The target is a bacterial transcriptional regulator of the Fis family.

Target sequence: MEQNISVNYPESLASSLKMNSSEFSNEMKNISLVKLYEIGRISSTLASKVLKITRLDFLDLLQKYKVSYFANGLESELENDFANA

Starting antibody Fv, with heavy chain (HC) and light chain (LC) each numbered sequentially: VH: DVQLQESGPSLVKPSQTLSLTCSVTGDSVASGFWSWIRKFPGNRLEYMGYVDDDGDTYYNPSLKSRISITRDTSKNQYYLDLNSVTTEDTATYYCANQLKDYWGQGTLVTVSA VL: DIVLTQSPATLSVTPGNSVSLSCRASQSVKDGVHWYQQKSHESPRLLIKFASILVSGIPSRFSGSGSGTDFTLSINSVETEDFGMYFCQQRIGSPATFGGGTKLEIK

Backbone model:
Amino acid sequence: MEQNISVNYPESLASSLKMNSSEFSNEMKNISLVKLYEIGRISSTLASKVLKITRLDFLDLLQKYKVSYFANGLESELENDFANA
Amino acid sequence: DVQLQESGPSLVKPSQTLSLTCSVTGDSVASGFWSWIRKFPGNRLEYMGYVDDDGDTYYNPSLKSRISITRDTSKNQYYLDLNSVTTEDTATYYCANQLKDYWGQGTLVTVSA
Amino acid sequence: DIVLTQSPATLSVTPGNSVSLSCRASQSVKDGVHWYQQKSHESPRLLIKFASILVSGIPSRFSGSGSGTDFTLSINSVETEDFGMYFCQQRIGSPATFGGGTKLEIK
Repeated sequence: MEQNISVNYPESLASSLKMNSSEFSNEMKNISLVKLYEIGRISSTLASKVLKITRLDFLDLLQKYKVSYFANGLESELENDFANA
Repeated sequence: DVQLQESGPSLVKPSQTLSLTCSVTGDSVASGFWSWIRKFPGNRLEYMGYVDDDGDTYYNPSLKSRISITRDTSKNQYYLDLNSVTTEDTATYYCANQLKDYWGQGTLVTVSA
Repeated sequence: DIVLTQSPATLSVTPGNSVSLSCRASQSVKDGVHWYQQKSHESPRLLIKFASILVSGIPSRFSGSGSGTDFTLSINSVETEDFGMYFCQQRIGSPATFGGGTKLEIK
């Protein structure tokens, strides 16, 4: 059985962001896993499993937080006027 | 810029394998998620599956292991094989990269005796 | 599978008026609904990501809202170029699924 780790935040922080507890908790999980992915500490496969979403949706989620994904040693980024962000 | 173009037969007989090619220019199929989506008569869309940047595949369970999606990075193409087709597989087939909202123009495939 | 139910199936509107299109999910998809437009003889085009994020290059008369199971695409002051099919999609659950579509047509 997997052990869980909890992190406490003041409820007033969630309120100041106009979030209920569930919204705040979900947002913190998204932000933290996206950042750990960005800095290379976890894979998109692990991040998506922890979030219980598809790997496709996790990679799409990166764009919400303005994080580029890296795949299979991709050397260059395509320049585009792309709108996914 | 990026272009996706579907190619393959427009008519397939029941029980045969439907095989389509997506040719990609302007981006590499070795990176990203490259999917097949089809639109049935009556405007119903179905997500069929994808090949990802690791070369791993995901298939819609509704296709009952009839589906295979593969890629050839040296040709910058990826492929759909759909086995044992019936007339209910008649649809317009799109190749797509949904992360970047790239779509091919679609190709109508009719399954008929 | 997560079923997305779109309503109405057809929406007739006079250009200049505003409309709202509904997408309802059979279970919570958080904010993970995306909206596509497909005009006749064209490929789908992404309008809105994650319920409310307008895609760059899409006119500001389009907006989206909702969370959980109920989602809305709104078009303020419909223009003649807006007529066509609209689909919602979710990718939270596997498989990814689309709604049945709403046809927006001229009254």

Nothing here is measured in a laboratory; every structure and every effect on binding is a computational prediction.

## Round 1: HC D54R

HC D54R replaces the last of three consecutive aspartates in CDR-H2. The starting design cannot be placed reliably on the target, so the old contacts are unknown. Predicted affinity following the edit turns out higher, and this variant becomes the working design. The arginine hydrogen-bonds to target T45 and lies against target R55, despite their like charges. Its longer reach, or the reduced negative charge of the loop, may help settle the complex.

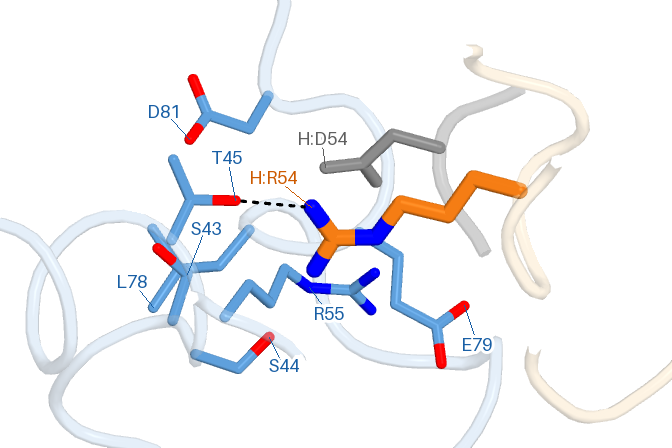
HC D54R near target T45, R55 and E79, with the old side chain in gray, the new one in orange and target residues in blue. The close-ups each come from a single predicted structure, whose polar contacts are dashed; the text follows the consensus of the predictions, so the two can differ.

## Round 2: LC K30S

LC K30, in CDR-L1, only grazes target N26 and L51. Shortening it to serine appears inconsequential for predicted binding, and the edit is not kept. The serine has no stable contact, and LC R91 stops packing against target D57. The lysine probably contributes little.

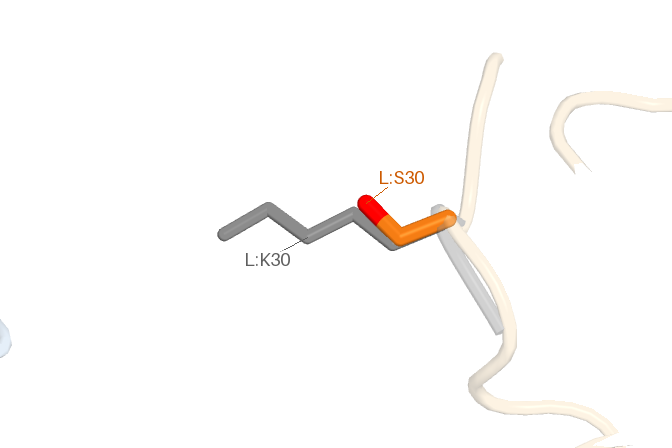
LC K30S, with the old binder overlaid on the new pose and no target residue close enough to draw.

## Round 3: LC F50Y

LC F50Y adds a hydroxyl to a CDR-L2 ring that rests on target D57, D60 and L61. What it does, in the model, is leave binding as it was, so phenylalanine stays. The tyrosine packs against target D60, L61 and K64 and hydrogen-bonds to the backbone of the first two. Meanwhile LC R91 loses its packing and salt bridge with target D57, which may cancel the gain.

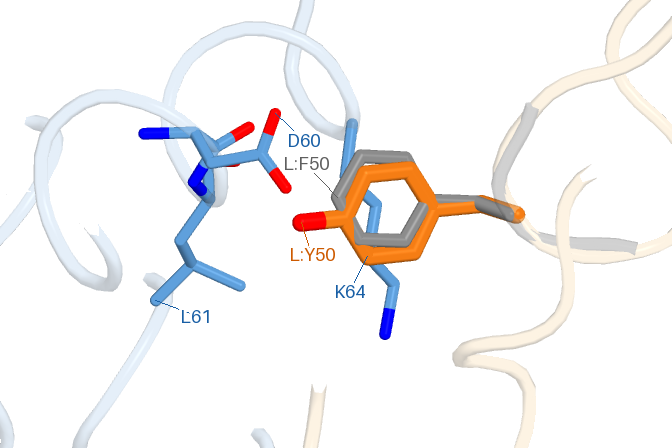
LC F50Y beside target D60, L61 and K64, with the old binder overlaid on the new pose.

## Round 4: HC F33E

HC F33, in CDR-H1, lies against target R55, L56 and L59. What is modeled here is its replacement by glutamate, which appears to impair binding severely and is rejected. No reliable pose remains. Although glutamate could in principle pair with the arginine, trading a broad nonpolar ring for a charge beside two leucines is probably too costly.

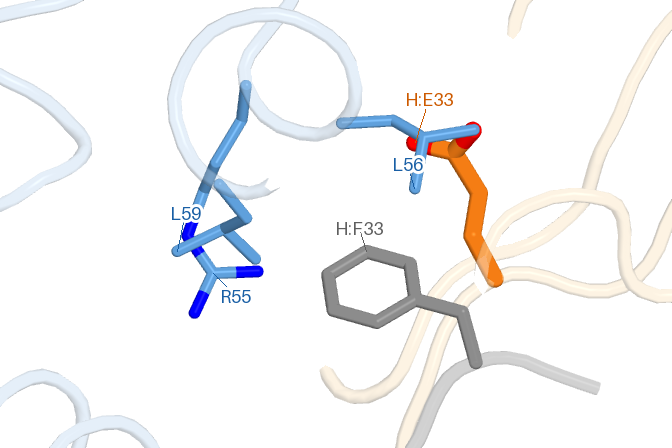
HC F33E with target R55, L56 and L59.

## Round 5: HC S31Y

HC S31Y places a large ring at a CDR-H1 position with no consistent target contact. Modeling suggests that the binder retains its affinity, and the working design is unchanged. The tyrosine reaches target A71, while LC R91 loses its packing against target D57. One small added contact at the periphery seems to count for little.

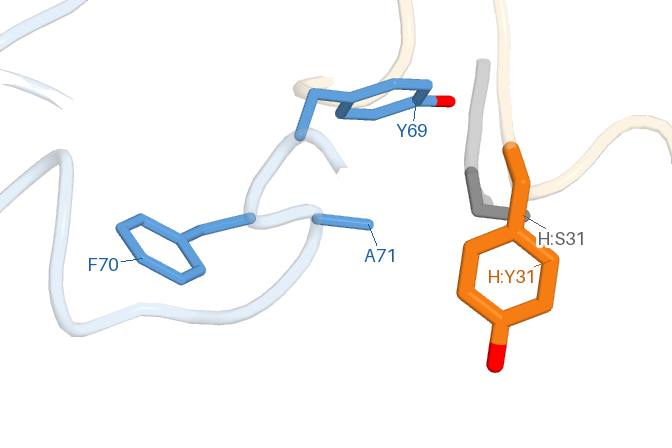
HC S31Y near target Y69, F70 and A71.

## Round 6: LC K30S and LC I92S

LC K30S is now paired with LC I92S in CDR-L3. The lysine brushes target N26 and L51, and the isoleucine packs against target I53. The binder bearing both edits is predicted to perform like the working design, and neither is kept. LC S30 skims target N26, and LC S92 skims target K52, I53 and D57, suggesting that the isoleucine's packing is dispensable.

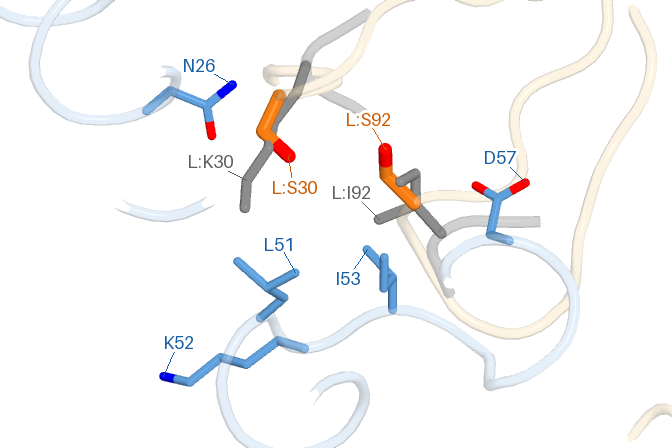
LC I92S and LC K30S with target N26, L51, K52, I53 and D57.

## Round 7: LC A96R

LC A96, in CDR-L3, makes no sustained contact with the target. Predicted affinity following LC A96R turns out higher, and the edit joins HC D54R in the working design. The arginine packs against target L56 and forms salt bridges with D57 and D60, acidic neighbors on one face of a helix. LC R91 gives up its packing and salt bridge with target D57, but a long cation that engages both carboxylates probably more than compensates.

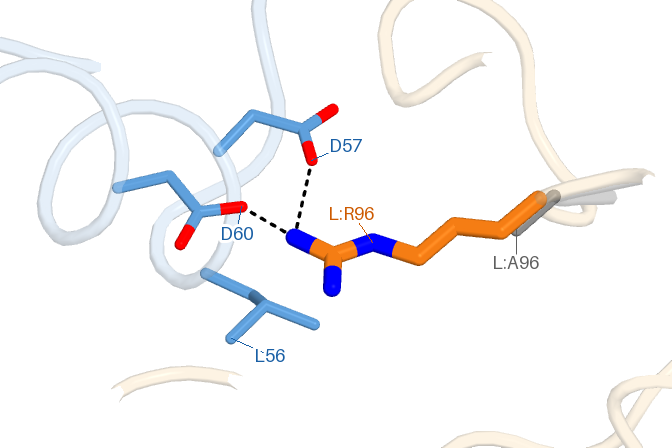
LC A96R with target L56, D57 and D60, the old binder overlaid on the new pose.

## Round 8: HC D53E

HC D53, in CDR-H2, forms a salt bridge with target R55 and a hydrogen bond with target Y69. Lengthening it to glutamate appears detrimental to predicted binding, so aspartate is retained. Both interactions survive, but the carboxylate now lies close to target E75. The extra methylene likely introduces a repulsion that the shorter acid avoids.

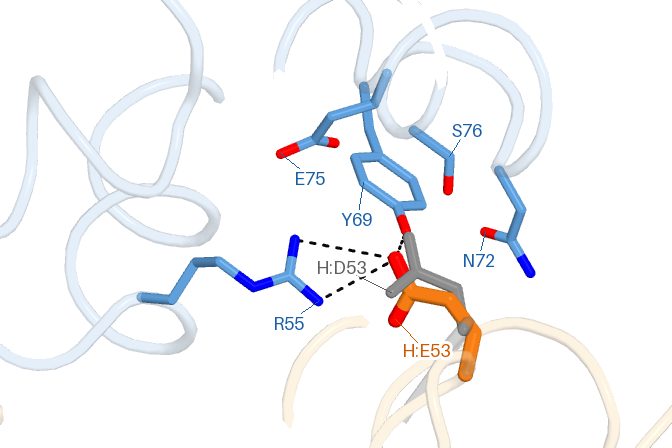
HC D53E among target R55, Y69 and E75.

## Round 9: HC Y50F

HC Y50F removes the hydroxyl from a CDR-H2 tyrosine that packs against target L56. What the edit does, according to the prediction, is reduce binding, and it is discarded. The phenylalanine still meets the same leucine, so the contacts do not explain the loss.

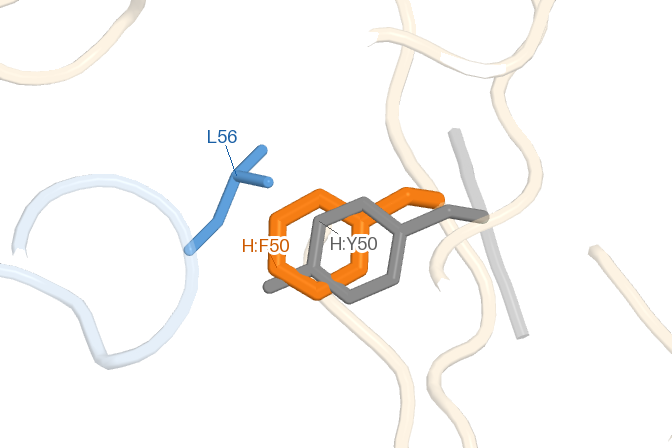
HC Y50F beside target L56.

## Round 10: HC Q98L and LC I92S

HC Q98, in CDR-H3, lightly touches target D60, and LC I92 now only grazes target D57. Modeled here are HC Q98L and LC I92S together, and they appear to leave binding unaffected; neither is carried forward. The leucine packs against target L56, while the serine has no lasting contact. The new hydrophobic contact may be worth little, or the two edits may offset each other.

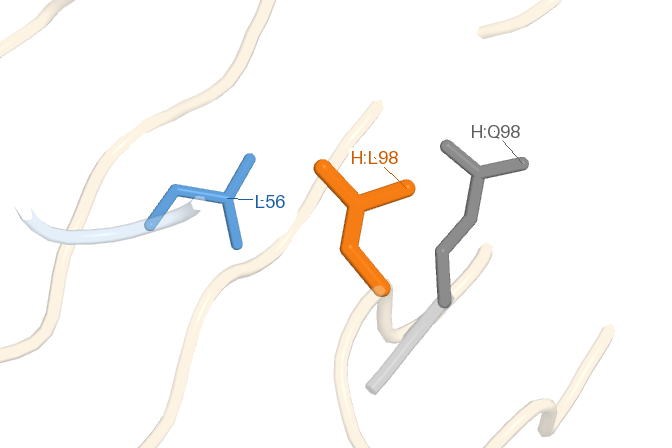
HC Q98L beside target L56.

## Round 11: HC Q98L and LC K30S

HC Q98L is next combined with LC K30S. The glutamine brushes target D60, and the lysine has no regular partner in the current pose. Modeling suggests that the binder gains affinity, and both edits enter the working design.

HC L98 only grazes target L56, and LC S30 does the same with target N26. The larger changes lie elsewhere: HC Y58 packs against target T54, LC H34 hydrogen-bonds to target D60, and LC R91 hydrogen-bonds to the backbone of target D57, although LC R96 loses its packing with target L56. A small reseating of the interface may account for the gain, which cannot be assigned to either edit alone.

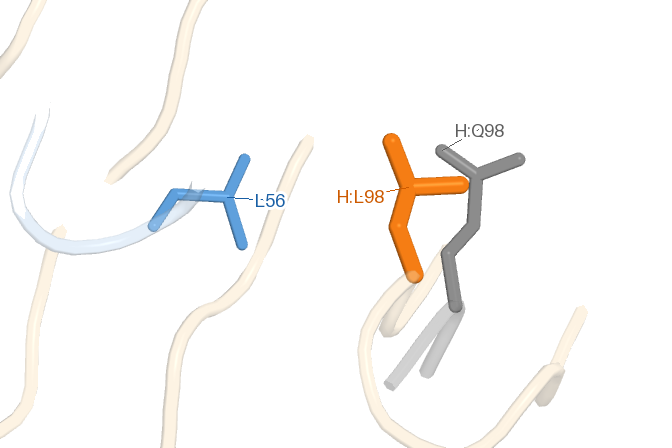
HC Q98L shown with target L56.

## Round 12: LC G93V

LC G93V adds a branched side chain at a CDR-L3 position that does not engage the target. The binder bearing it is predicted to perform like the working design, which keeps its glycine. The valine finds no steady partner either, which probably explains the indifference.

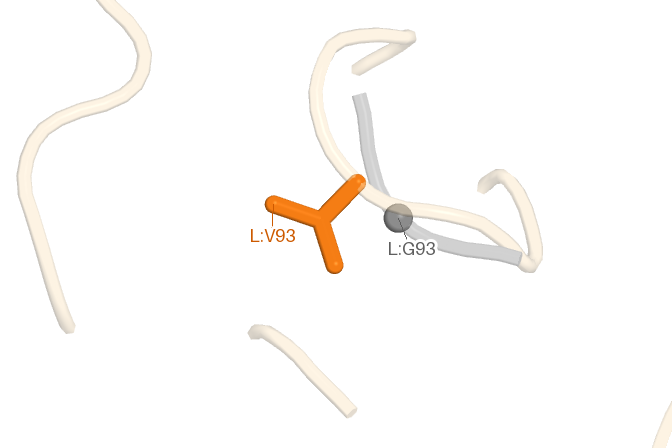
LC G93V, with no target residue near enough to show.

## Round 13: HC F33L and HC Y58L

Two aromatic residues become leucines: HC F33, which covers target R55, L56 and L59, and HC Y58 of CDR-H2, which rests on target T54. Predicted affinity following the pair turns out lower, and both rings stay. HC L33 keeps the two leucine contacts but loses target R55, HC L58 still meets target T54, and LC R96 regains target L56. Smaller side chains may cover this surface less fully, though the two effects cannot be separated.

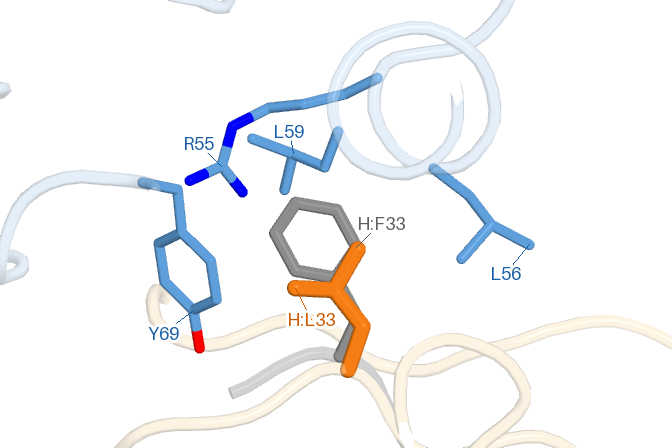
HC F33L with target R55, L56, L59 and Y69.

## Round 14: HC Y58T

HC Y58T changes only the tyrosine lying against target T54. It appears detrimental to predicted binding and is set aside. The threonine makes no stable contact. LC H34 loses its hydrogen bond to target D60, and LC R91 loses its backbone hydrogen bond and packing with target D57, while HC L98 and LC R96 settle against target L56. The tyrosine's reach may therefore help hold both chains in position.

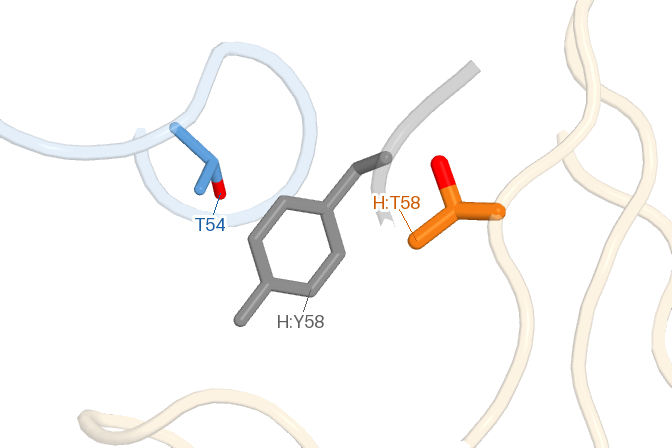
HC Y58T near target T54.

## Round 15: HC S35A

HC S35, in CDR-H1, makes only marginal contact with target L56. What substituting alanine does, in the model, is reduce binding, so serine remains. The alanine has no steady contact, and three other interactions disappear: HC F33 with target R55, HC Y58 with target T54, and LC H34 with target D60. HC L98 and LC R96 gain packing against target L56. The serine hydroxyl may act indirectly, by supporting the shape of the binding site.

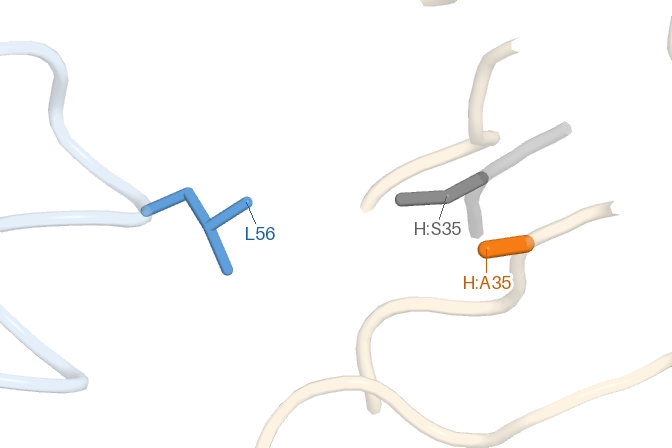
HC S35A near target L56.

## Round 16: LC F50L

LC F50 now spans target D60, L61 and K64. Modeled in this case is LC F50L, which appears to impair binding greatly and is not adopted. The leucine retains only target K64, and LC I53 loses its contact with that lysine. New packing by LC D31, R91 and R96, against target K64, L61 and L56 respectively, does not make up the difference. Since tyrosine was tolerated in round 3, the position probably needs a broad aromatic ring rather than hydrophobicity alone.

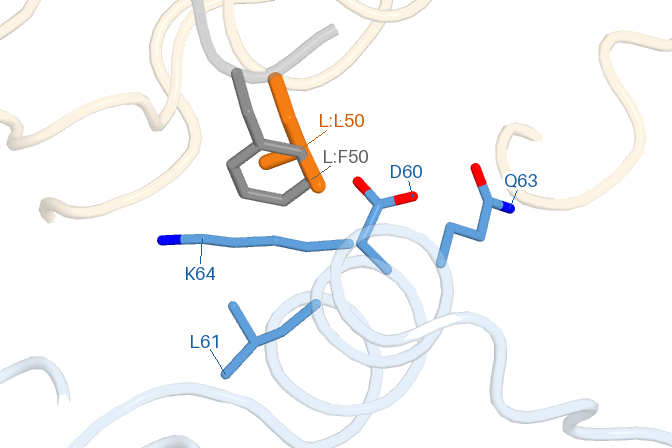
LC F50L with target D60, L61, Q63 and K64.

## Round 17: LC I92S

LC I92S is made on its own, at a point where the isoleucine just brushes target I53. Modeling suggests that the binder gains affinity, and the edit is kept. The serine has the same faint contact, so the contacts offer no explanation. The paired trials of this edit in rounds 6 and 10 were neutral, suggesting that its effect depends on the surrounding sequence.

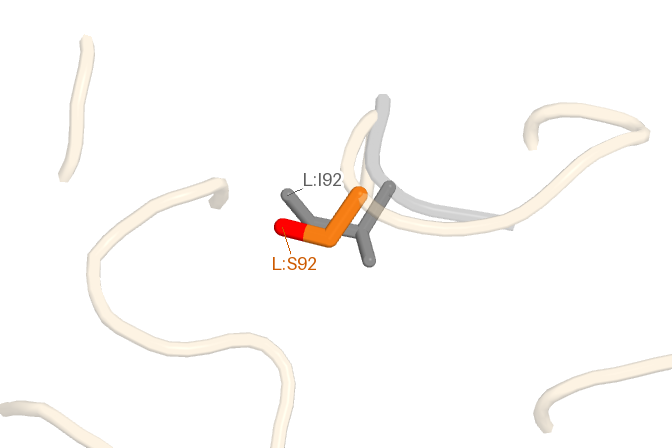
LC I92S, with no target residue within drawing range.

## What the target asks of a binder

The best design overall carries HC D54R and Q98L with LC K30S, I92S and A96R. It has a confidently modeled interface and is predicted to bind far better than the starting antibody.

Final sequence: VH: DVQLQESGPSLVKPSQTLSLTCSVTGDSVASGFWSWIRKFPGNRLEYMGYVDDRGDTYYNPSLKSRISITRDTSKNQYYLDLNSVTTEDTATYYCANLLKDYWGQGTLVTVSA VL: DIVLTQSPATLSVTPGNSVSLSCRASQSVSDGVHWYQQKSHESPRLLIKFASILVSGIPSRFSGSGSGTDFTLSINSVETEDFGMYFCQQRSGSPRTFGGGTKLEIK

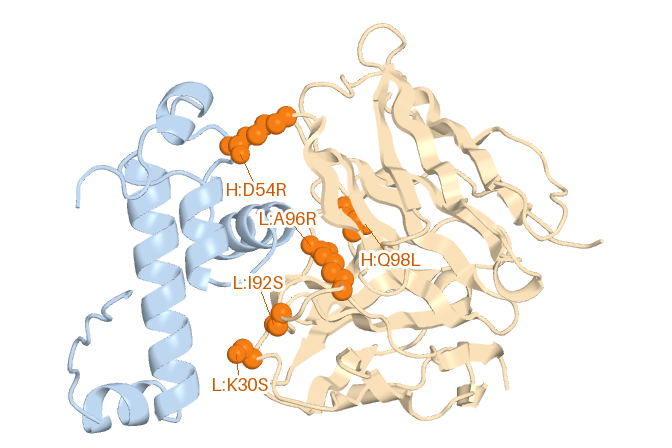
The whole final complex, with the target in pale blue, the binder in pale orange and side chains that differ from the start as orange spheres.

The modeled interface centers on target T54 to K64, a mostly helical stretch. The predictions favor aromatic cover along it: HC F33 over R55, L56 and L59, HC Y50 over T54 and L56, HC Y58 over T54, and LC F50, or tyrosine there, over D60, L61 and K64. HC L99 adds nonpolar packing against target L56, L59 and D60, though it was never varied.

They also favor matched charges. Target D57 and D60 suit long basic side chains, supplied by LC R96 and R91, with LC H34 hydrogen-bonding to D60. Target R55 pairs with the short acids HC D52 and D53, and target K64 with LC D31. At HC 54, arginine reaching target T45 is preferred to a third aspartate.

The predictions argue against a charge at HC 33, smaller side chains in place of the aromatic rings, a longer acid near target E75, and removal of the hydroxyls of HC Y50 and S35. Added bulk at HC 31 or LC 93 brings no predicted benefit, whereas small serines at LC 30 and 92 are accommodated, with gains seen only in particular combinations.